Designing a minibinder against Moraxella beta-lactamase

The target is beta-lactamase from Moraxella: MLTKFTALAMGVLVSVSVSAADMATLTRQAQNGDAAAQSDLADEYYEQGNHAKAFEWNTKAAGQGYAAAQNNLGGMYRQGQGVRQDYQKAVEWYTKAAHQGFAEAQYNLGAMYYNGQGVSQNKSTAKRYFGQACDNGYQSGCDHYRILNEQGY

The starting binder has 66 residues: MNRRIRRFLRRFLRRLRRAPNGEAFLELMIATDEQAQAEFSSRRREELRRRMDEGGREILEELLRR

This is the structural model for those sequences.
């Protein structure tokens, strides 16, 4: 009925779909072992709903140590997207990205400890990972750290 | 694209405003971030994260202002 509170998404970056010719170039770069290209190609397949190919390309980039792809691969295992859901593997991949200082992965790993997904629940450990995410610029990490700290963890 | 993000953000902020305390706020934030990861690519999550951080902080400040 009413609404239109946030009409203007004049964000600094606008996501755009990659053209067919750009997809061919990106695919060639990914096939040549470029980890950033592999991660970008995985994002394009993810946007198309092709989780199987997104998983495949994220796995290649993550295997090369690309932190963003390690985080995305962790998320795909957590959600069962393009792969059978596996919380333990999600934790493993998030941990690799988190140890590289990737803030989103530090936050995601904290959430897994908070919920006991793939690890035994531990809110003190969750607070510590949220704090790391905060230190690396992930504001939700700061907020979660504060809440858990006030609760005595 | 912009429409999906706006709709997601609107739902998010509406649910957060109903959080009765810090624990409920935290649990809603974690569940929402998980849902955003399920719905959006890395690039779109970065855009959404900035907005969620800003709106969520505003609501949290109101919640803790007692």
């Amino acid at each position: 009925m009413l609404t239109k509170f946030t009409a203007l998404a004049m964000g600094v970056l606008v996501s755009v779909s990659v053209s067919a010719a750009d997809m061919a170039t990106l695919t060639r770069q990914a096939q040549n072992g470029d980890a950033a290209a592999q991660s970008d190609l995985a994002d394009e397949y993810y946007e198309q709903g092709n989780h199987a190919k997104a998983f495949e390309w994220n796995t290649k980039a993550a295997g090369q140590g690309y932190a963003a792809a390690q985080n995305n691969l962790g998320g795909m295992y957590r959600q069962g997207q393009g792969v059978r859901q596996d919380y333990q593997k999600a934790v493993e991949w998030y941990t690799k990205a988190a140890h590289q200082g990737f803030a989103e992965a530090q936050y995601n790993l904290g959430a897994m400890y908070y919920n006991g997904q793939g690890v035994s629940q531990n809110k003190s450990t969750a607070k510590r990972y949220f704090g790391q995410a905060c230190d690396n610029g992930y504001q939700s990490g700061c907020d979660h750290y504060r809440i858990l700290n006030e609760q005595g963890y | 694209m912009n429409r999906r993000i706006r709709r997601f953000l609107r739902r998010f902020l509406r649910r957060l405003r109903r959080a009765p305390n810090g624990e409920a706020f935290l649990e809603l934030m974690i569940a929402t971030d998980e849902q955003a990861q399920a719905e959006f690519s890395s690039r779109r999550r970065e855009e959404l994260r900035r907005r969620m951080d800003e709106g969520g902080r505003e609501i949290l400040e109101e919640l803790l202002r007692r």

Every structure and change in binding described here is computed by a model, not measured.

The first candidate makes the binder replacements Phe25Ile + Arg45Glu. Phe25 rests against target Ile147, while Arg45 hydrogen-bonds to target Asn72 and forms a salt bridge with Glu104. The predicted loss is large, and the binder cannot be placed reliably. Repulsion between the new glutamate and target Glu104 is plausible, though either replacement could be responsible.

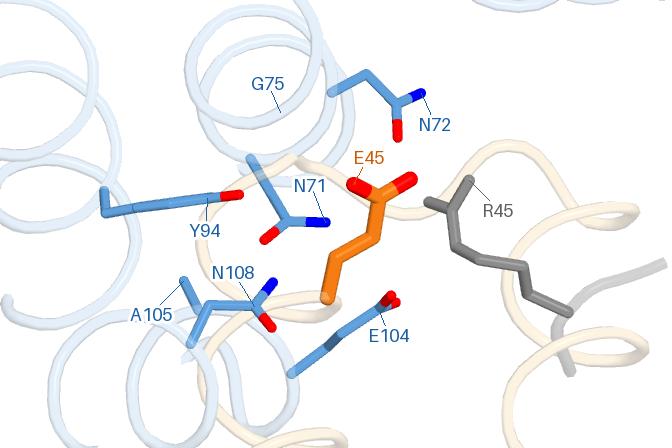
Arg45Glu, overlaid on the earlier pose near target Asn72 and Glu104, with the old side chain gray, the new one orange and target residues blue. These views use one predicted model apiece and draw its polar contacts as dashes; a bond that most other predictions lack is treated as absent in the text.

Next comes Gln37Asn + Phe40Ile. Gln37 hydrogen-bonds to target Tyr94 and Asn108, and through its backbone to Tyr46, which Phe40 grazes. The candidate scores far below the starting sequence. Asn37 keeps only the backbone bond, suggesting that an amide one carbon shorter cannot reach the other partners.

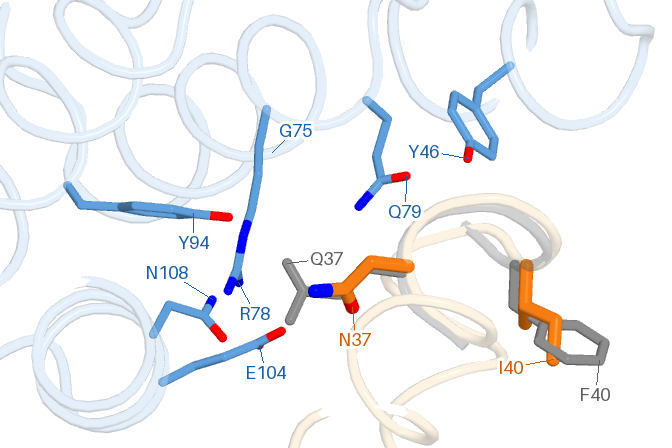
Gln37Asn + Phe40Ile beside target Tyr46, Tyr94 and Asn108.

Ser42Gln + Arg57Ser replaces a serine bonded to target Asp43 and Asn72 and an arginine that skims target Gln139 and Asp143. It is predicted to bind far worse. No dependable complex emerges, so contacts cannot explain the result, and the starting design remains the parent sequence.

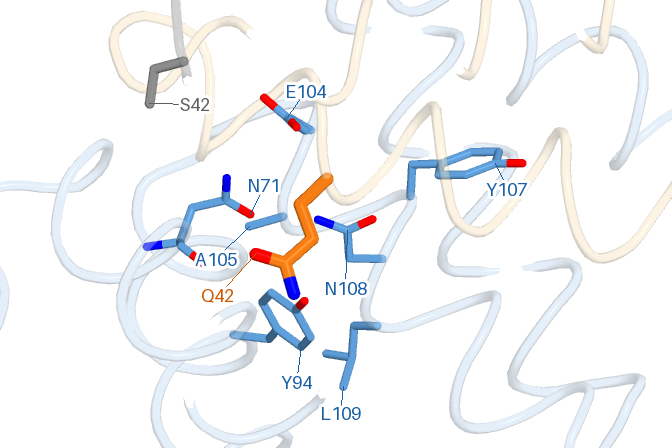
Ser42Gln, overlaid on the earlier pose, with target Asn71, Glu104 and Asn108.

Ile and Gln enter the second helix in Leu26Ile + Glu27Gln. Leu26 nestles among target Tyr114, His144, Ile147 and Leu148, and Glu27 touches and hydrogen-bonds to that same tyrosine. The predicted effect is positive, and both replacements carry forward. Ile26 keeps the same neighbours, while Gln27 still leans on target Tyr114 but bonds to Asn115. Either the branched shape or the neutral amide may suit this patch better.

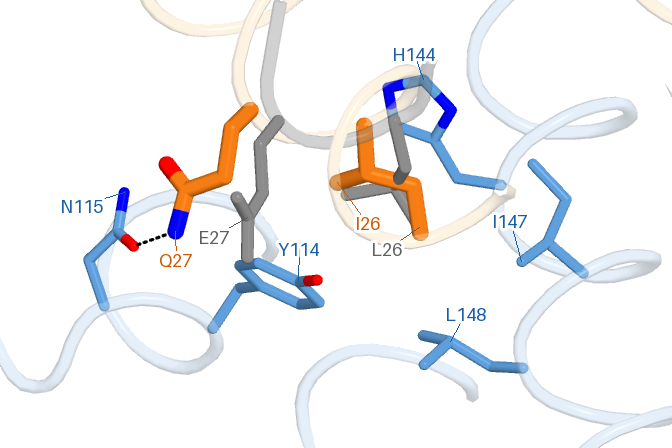
Leu26Ile + Glu27Gln among target Tyr114, Asn115, His144, Ile147 and Leu148.

Asp33His + Glu39Leu lies further along that helix, where Asp33 touches target Tyr107 and Glu39 scarcely meets target Tyr46. This is a better predicted binder and becomes the parent sequence. His33 lies against target Tyr107 and Tyr138 and hydrogen-bonds to Tyr138 and Ser140, while Leu39 stays marginal. A ring able to both pack and bond probably suits these tyrosines, although its effect is not isolated.

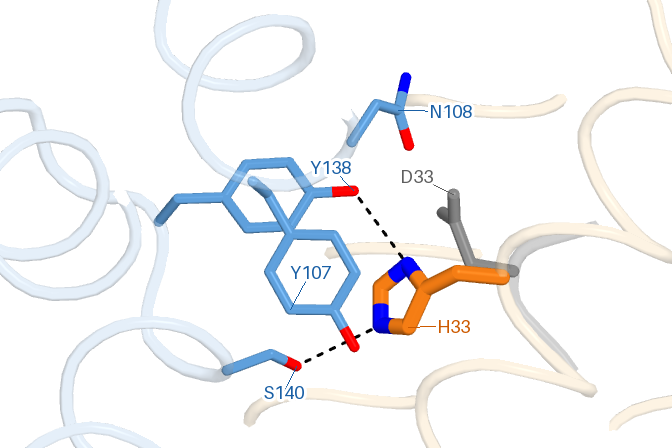
Asp33His with target Tyr107, Tyr138 and Ser140.

In Met29Leu + Ala38Thr + Arg45Leu, the old methionine touches target His144, the alanine backbone bonds to target Tyr46 and Gln81, and the arginine holds target Asn72 and Glu104. The result is a large predicted loss. Leu29 still reaches target His144, Thr38 bonds instead to target Gln79, and Leu45 makes neither of the arginine's polar interactions. Leaving target Glu104 without its positive partner is a likely cost, consistent with the first candidate.

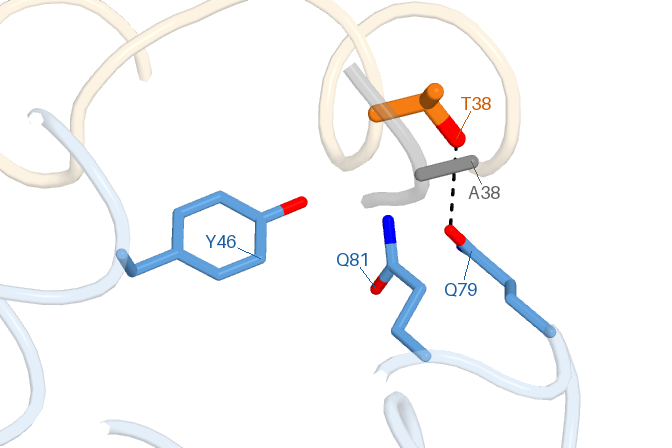
Ala38Thr beside target Tyr46, Gln79 and Gln81.

Glu23Phe + Ile26Thr changes a glutamate paired with target Lys123 and the isoleucine seated among target Tyr114, His144, Ile147 and Leu148. It scores below the parent sequence. Phe23 makes only glancing contact, and Thr26 loses target Ile147 and Leu148. Threonine is probably too small and polar for those hydrophobic residues, and the missing salt bridge may also matter.

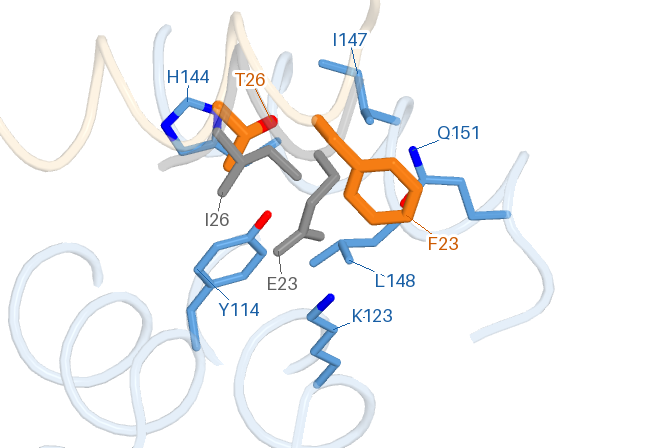
Glu23Phe + Ile26Thr with target Tyr114, Lys123, Ile147 and Leu148.

Met29Ile + His33Arg alters the binder's contact with target His144 and the ring that engages target Tyr107, Tyr138 and Ser140. The predicted effect is strongly negative. Both new residues keep their predecessors' partners, so local contacts do not explain it. Elsewhere, binder Gln37 and Asp53 lose bonds to target Asn108 and Gln139 respectively, which may reflect a shift in how the binder sits.

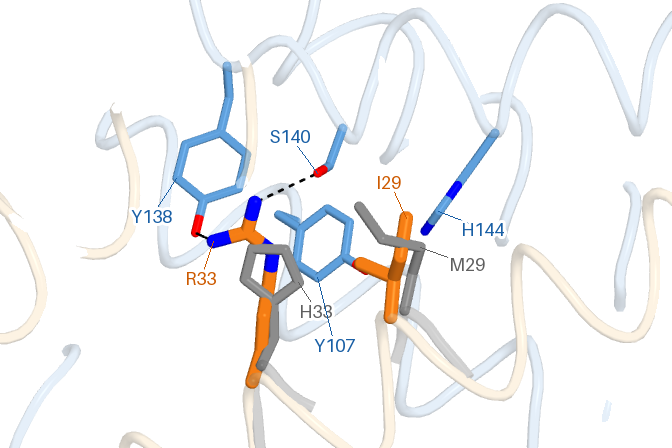
Met29Ile + His33Arg near target Tyr107, Tyr138, Ser140 and His144.

The next candidate is Gln27Trp + Leu60Tyr. Gln27 meets target Tyr114 and Asn115, and Leu60, in the third helix, lies against target Asp143 and Ile147. This is a much poorer predicted binder. Neither aromatic residue finds a lasting contact, and the binder's first helix now touches the target's amino terminus. The bulkier side chains may not fit the original arrangement.

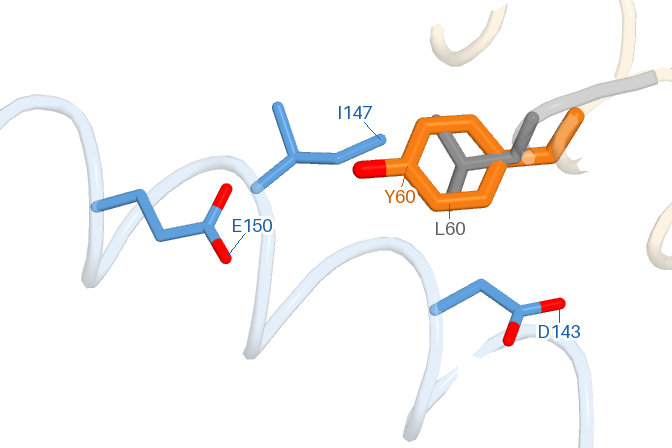
Leu60Tyr with target Asp143, Ile147 and Glu150.

In Gly22Pro + Thr32Ala + Ser42Gln, the old glycine just brushes target Ile147, the threonine has no regular partner, and the serine bonds to target Asp43 and Asn72. The candidate scores above the parent sequence, and all three replacements are kept. Pro22 packs against target Ile147, Ala32 stays off the interface, and Gln42 retains the bond to target Asn72. Proline may add hydrophobic contact while steadying the start of the helix, and alanine generally favors helices. Ser42Gln has now accompanied both a predicted loss and a gain, so its own effect is unclear.

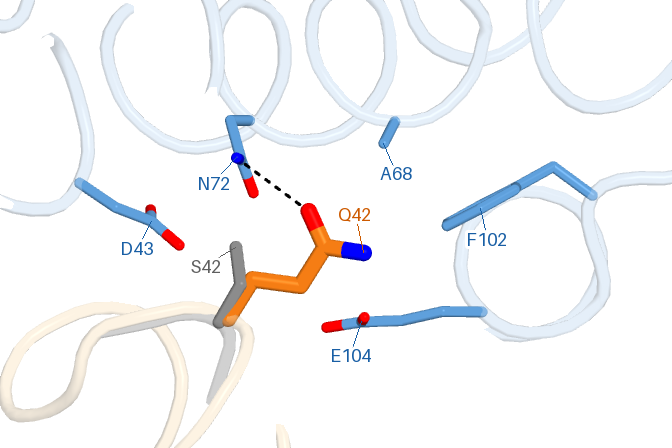
Ser42Gln among target Asp43, Asn72, Phe102 and Glu104.

Glu23Val + Leu60Lys replaces a glutamate now bonded to target Gln151 and the leucine beside target Asp143 and Ile147. It is predicted to bind far worse, with no trustworthy placement. As with tyrosine, lysine may be a poor substitute for a compact hydrophobic residue at position 60, but Val23 could also contribute.

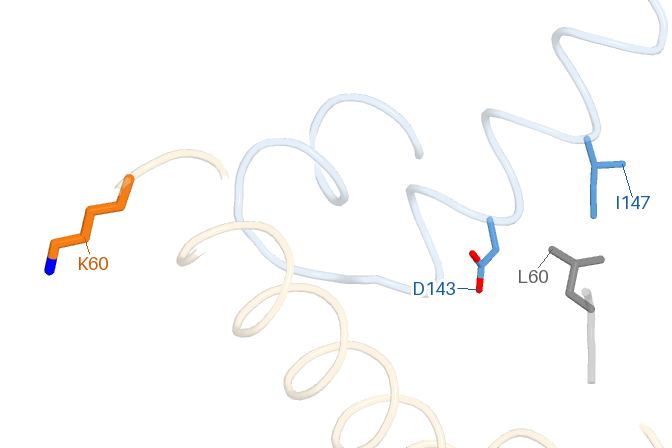
Leu60Lys, overlaid on the earlier pose near target Asp143 and Ile147.

Arg57Ser + Leu64Tyr changes the third helix, where Arg57 rests on target Gln139 and Leu64 lightly touches target Arg146. Predicted binding is about unchanged, so the parent sequence stays. Ser57 bonds to target Asp143, and Tyr64 lies along target Arg146 and bonds to Glu150. These additions may be offset by lost packing, including that of binder His33 against target Tyr138.

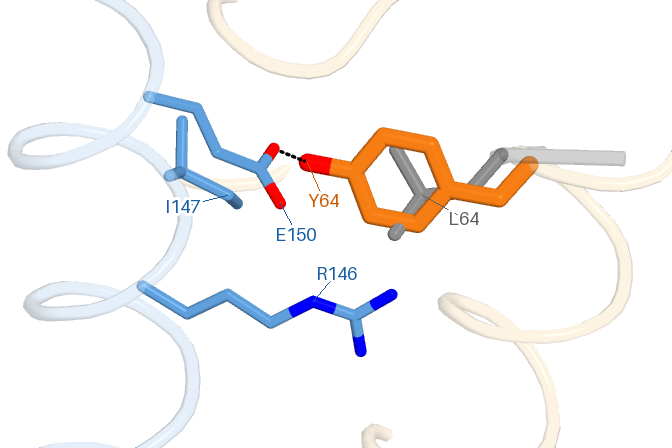
Leu64Tyr beside target Arg146, Ile147 and Glu150.

Leu13Lys + Leu64Tyr combines a first-helix position that has no stable target contact with the leucine near target Arg146. It scores about level with the parent sequence and is not kept. Lys13 stays off the interface and Tyr64 again bonds to target Glu150, a peripheral interaction that seems to add little.

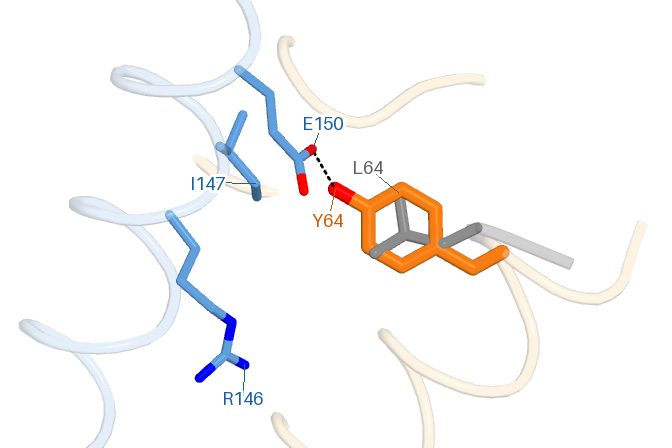
Leu64Tyr with target Arg146, Ile147 and Glu150.

In Leu28Ala + Gly55Ile + Arg57Ser, only the old arginine has a consistent partner, target Gln139. The predicted loss is large, and the binder's position becomes uncertain. Since Arg57Ser is tolerated alongside Leu64Tyr, the other two replacements may be disturbing the binder's own fold.

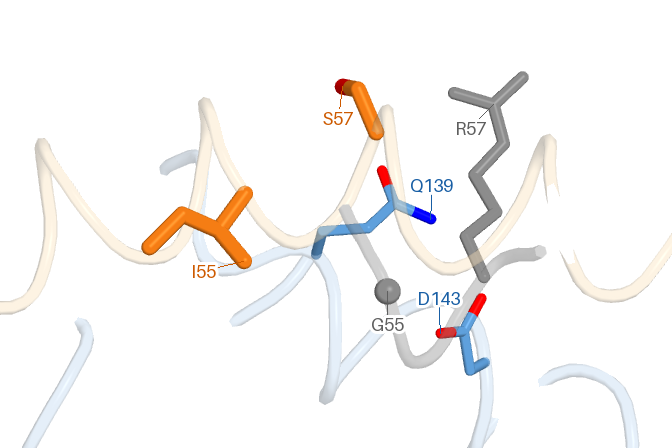
Gly55Ile + Arg57Ser, overlaid on the earlier pose near target Gln139 and Asp143.

Arg51Gly + Leu64Tyr changes an arginine outside the interface and, again, the leucine that grazes target Arg146. The predicted effect is roughly neutral, and the parent sequence stands. Tyr64 engages target Arg146 and Glu150, while binder Asp53 loses its bond to target Ser140. Extra contact at this edge again brings no evident benefit.

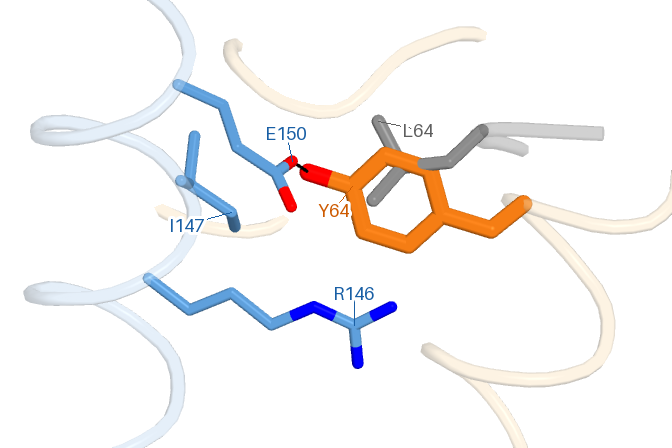
Leu64Tyr near target Arg146, Ile147 and Glu150.

Arg44Gly + Arg57Ser replaces one arginine salt-bridged to target Glu47 and another touching target Gln139. It scores about the same as the parent sequence, which is retained. Gly44 hardly reaches target Glu47, Ser57 bonds to target Asp143, and binder Gln42 gains a bond to target Glu104. The arginines appear dispensable here, or the new bonds compensate.

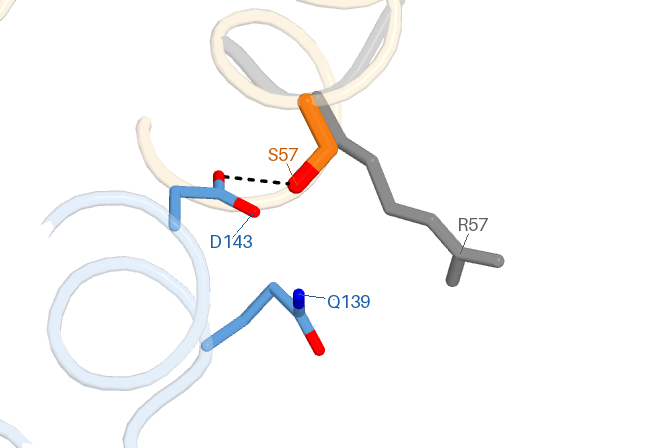
Arg57Ser beside target Gln139 and Asp143.

The best design therefore carries Gly22Pro + Leu26Ile + Glu27Gln + Thr32Ala + Asp33His + Ser42Gln. It is predicted to bind far better than the start, with a confidently modelled interface.

Its sequence is: MNRRIRRFLRRFLRRLRRAPNPEAFIQLMIAAHEQAQALFSQRRREELRRRMDEGGREILEELLRR

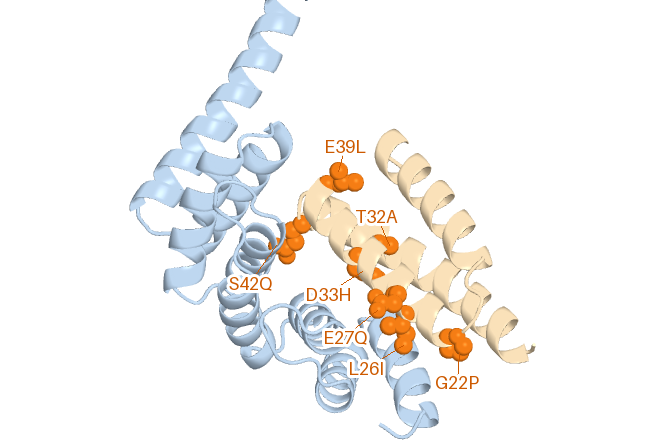
The final complex, with the target pale blue, the binder pale orange and side chains that differ from the start shown as orange spheres.

Against this target, the predictions favor an interface carried by the binder's second and third helices. Hydrophobic binder residues Pro22, Phe25, Ile26, Met29, Ile30 and Leu60 cover the patch around target Tyr114, His144 and Ile147, with a glutamine at 27 reaching target Asn115. The more polar region favors histidine at 33 against target Tyr107 and Tyr138, the full length of glutamine at 37 for target Tyr94 and Asn108, and complementary charges: binder Glu34 opposite target Arg78, and binder Arg45 opposite target Glu104.

The predictions argue against shortening residue 37, removing the positive charge at 45, putting a small polar residue at 26, or placing a bulky or charged one at 60. They also suggest caution at 28, 29, 38 and 55 and with arginine at 33, while tyrosine at 64 offers little. Because the replacements come in groups, each of these single-position preferences remains an inference.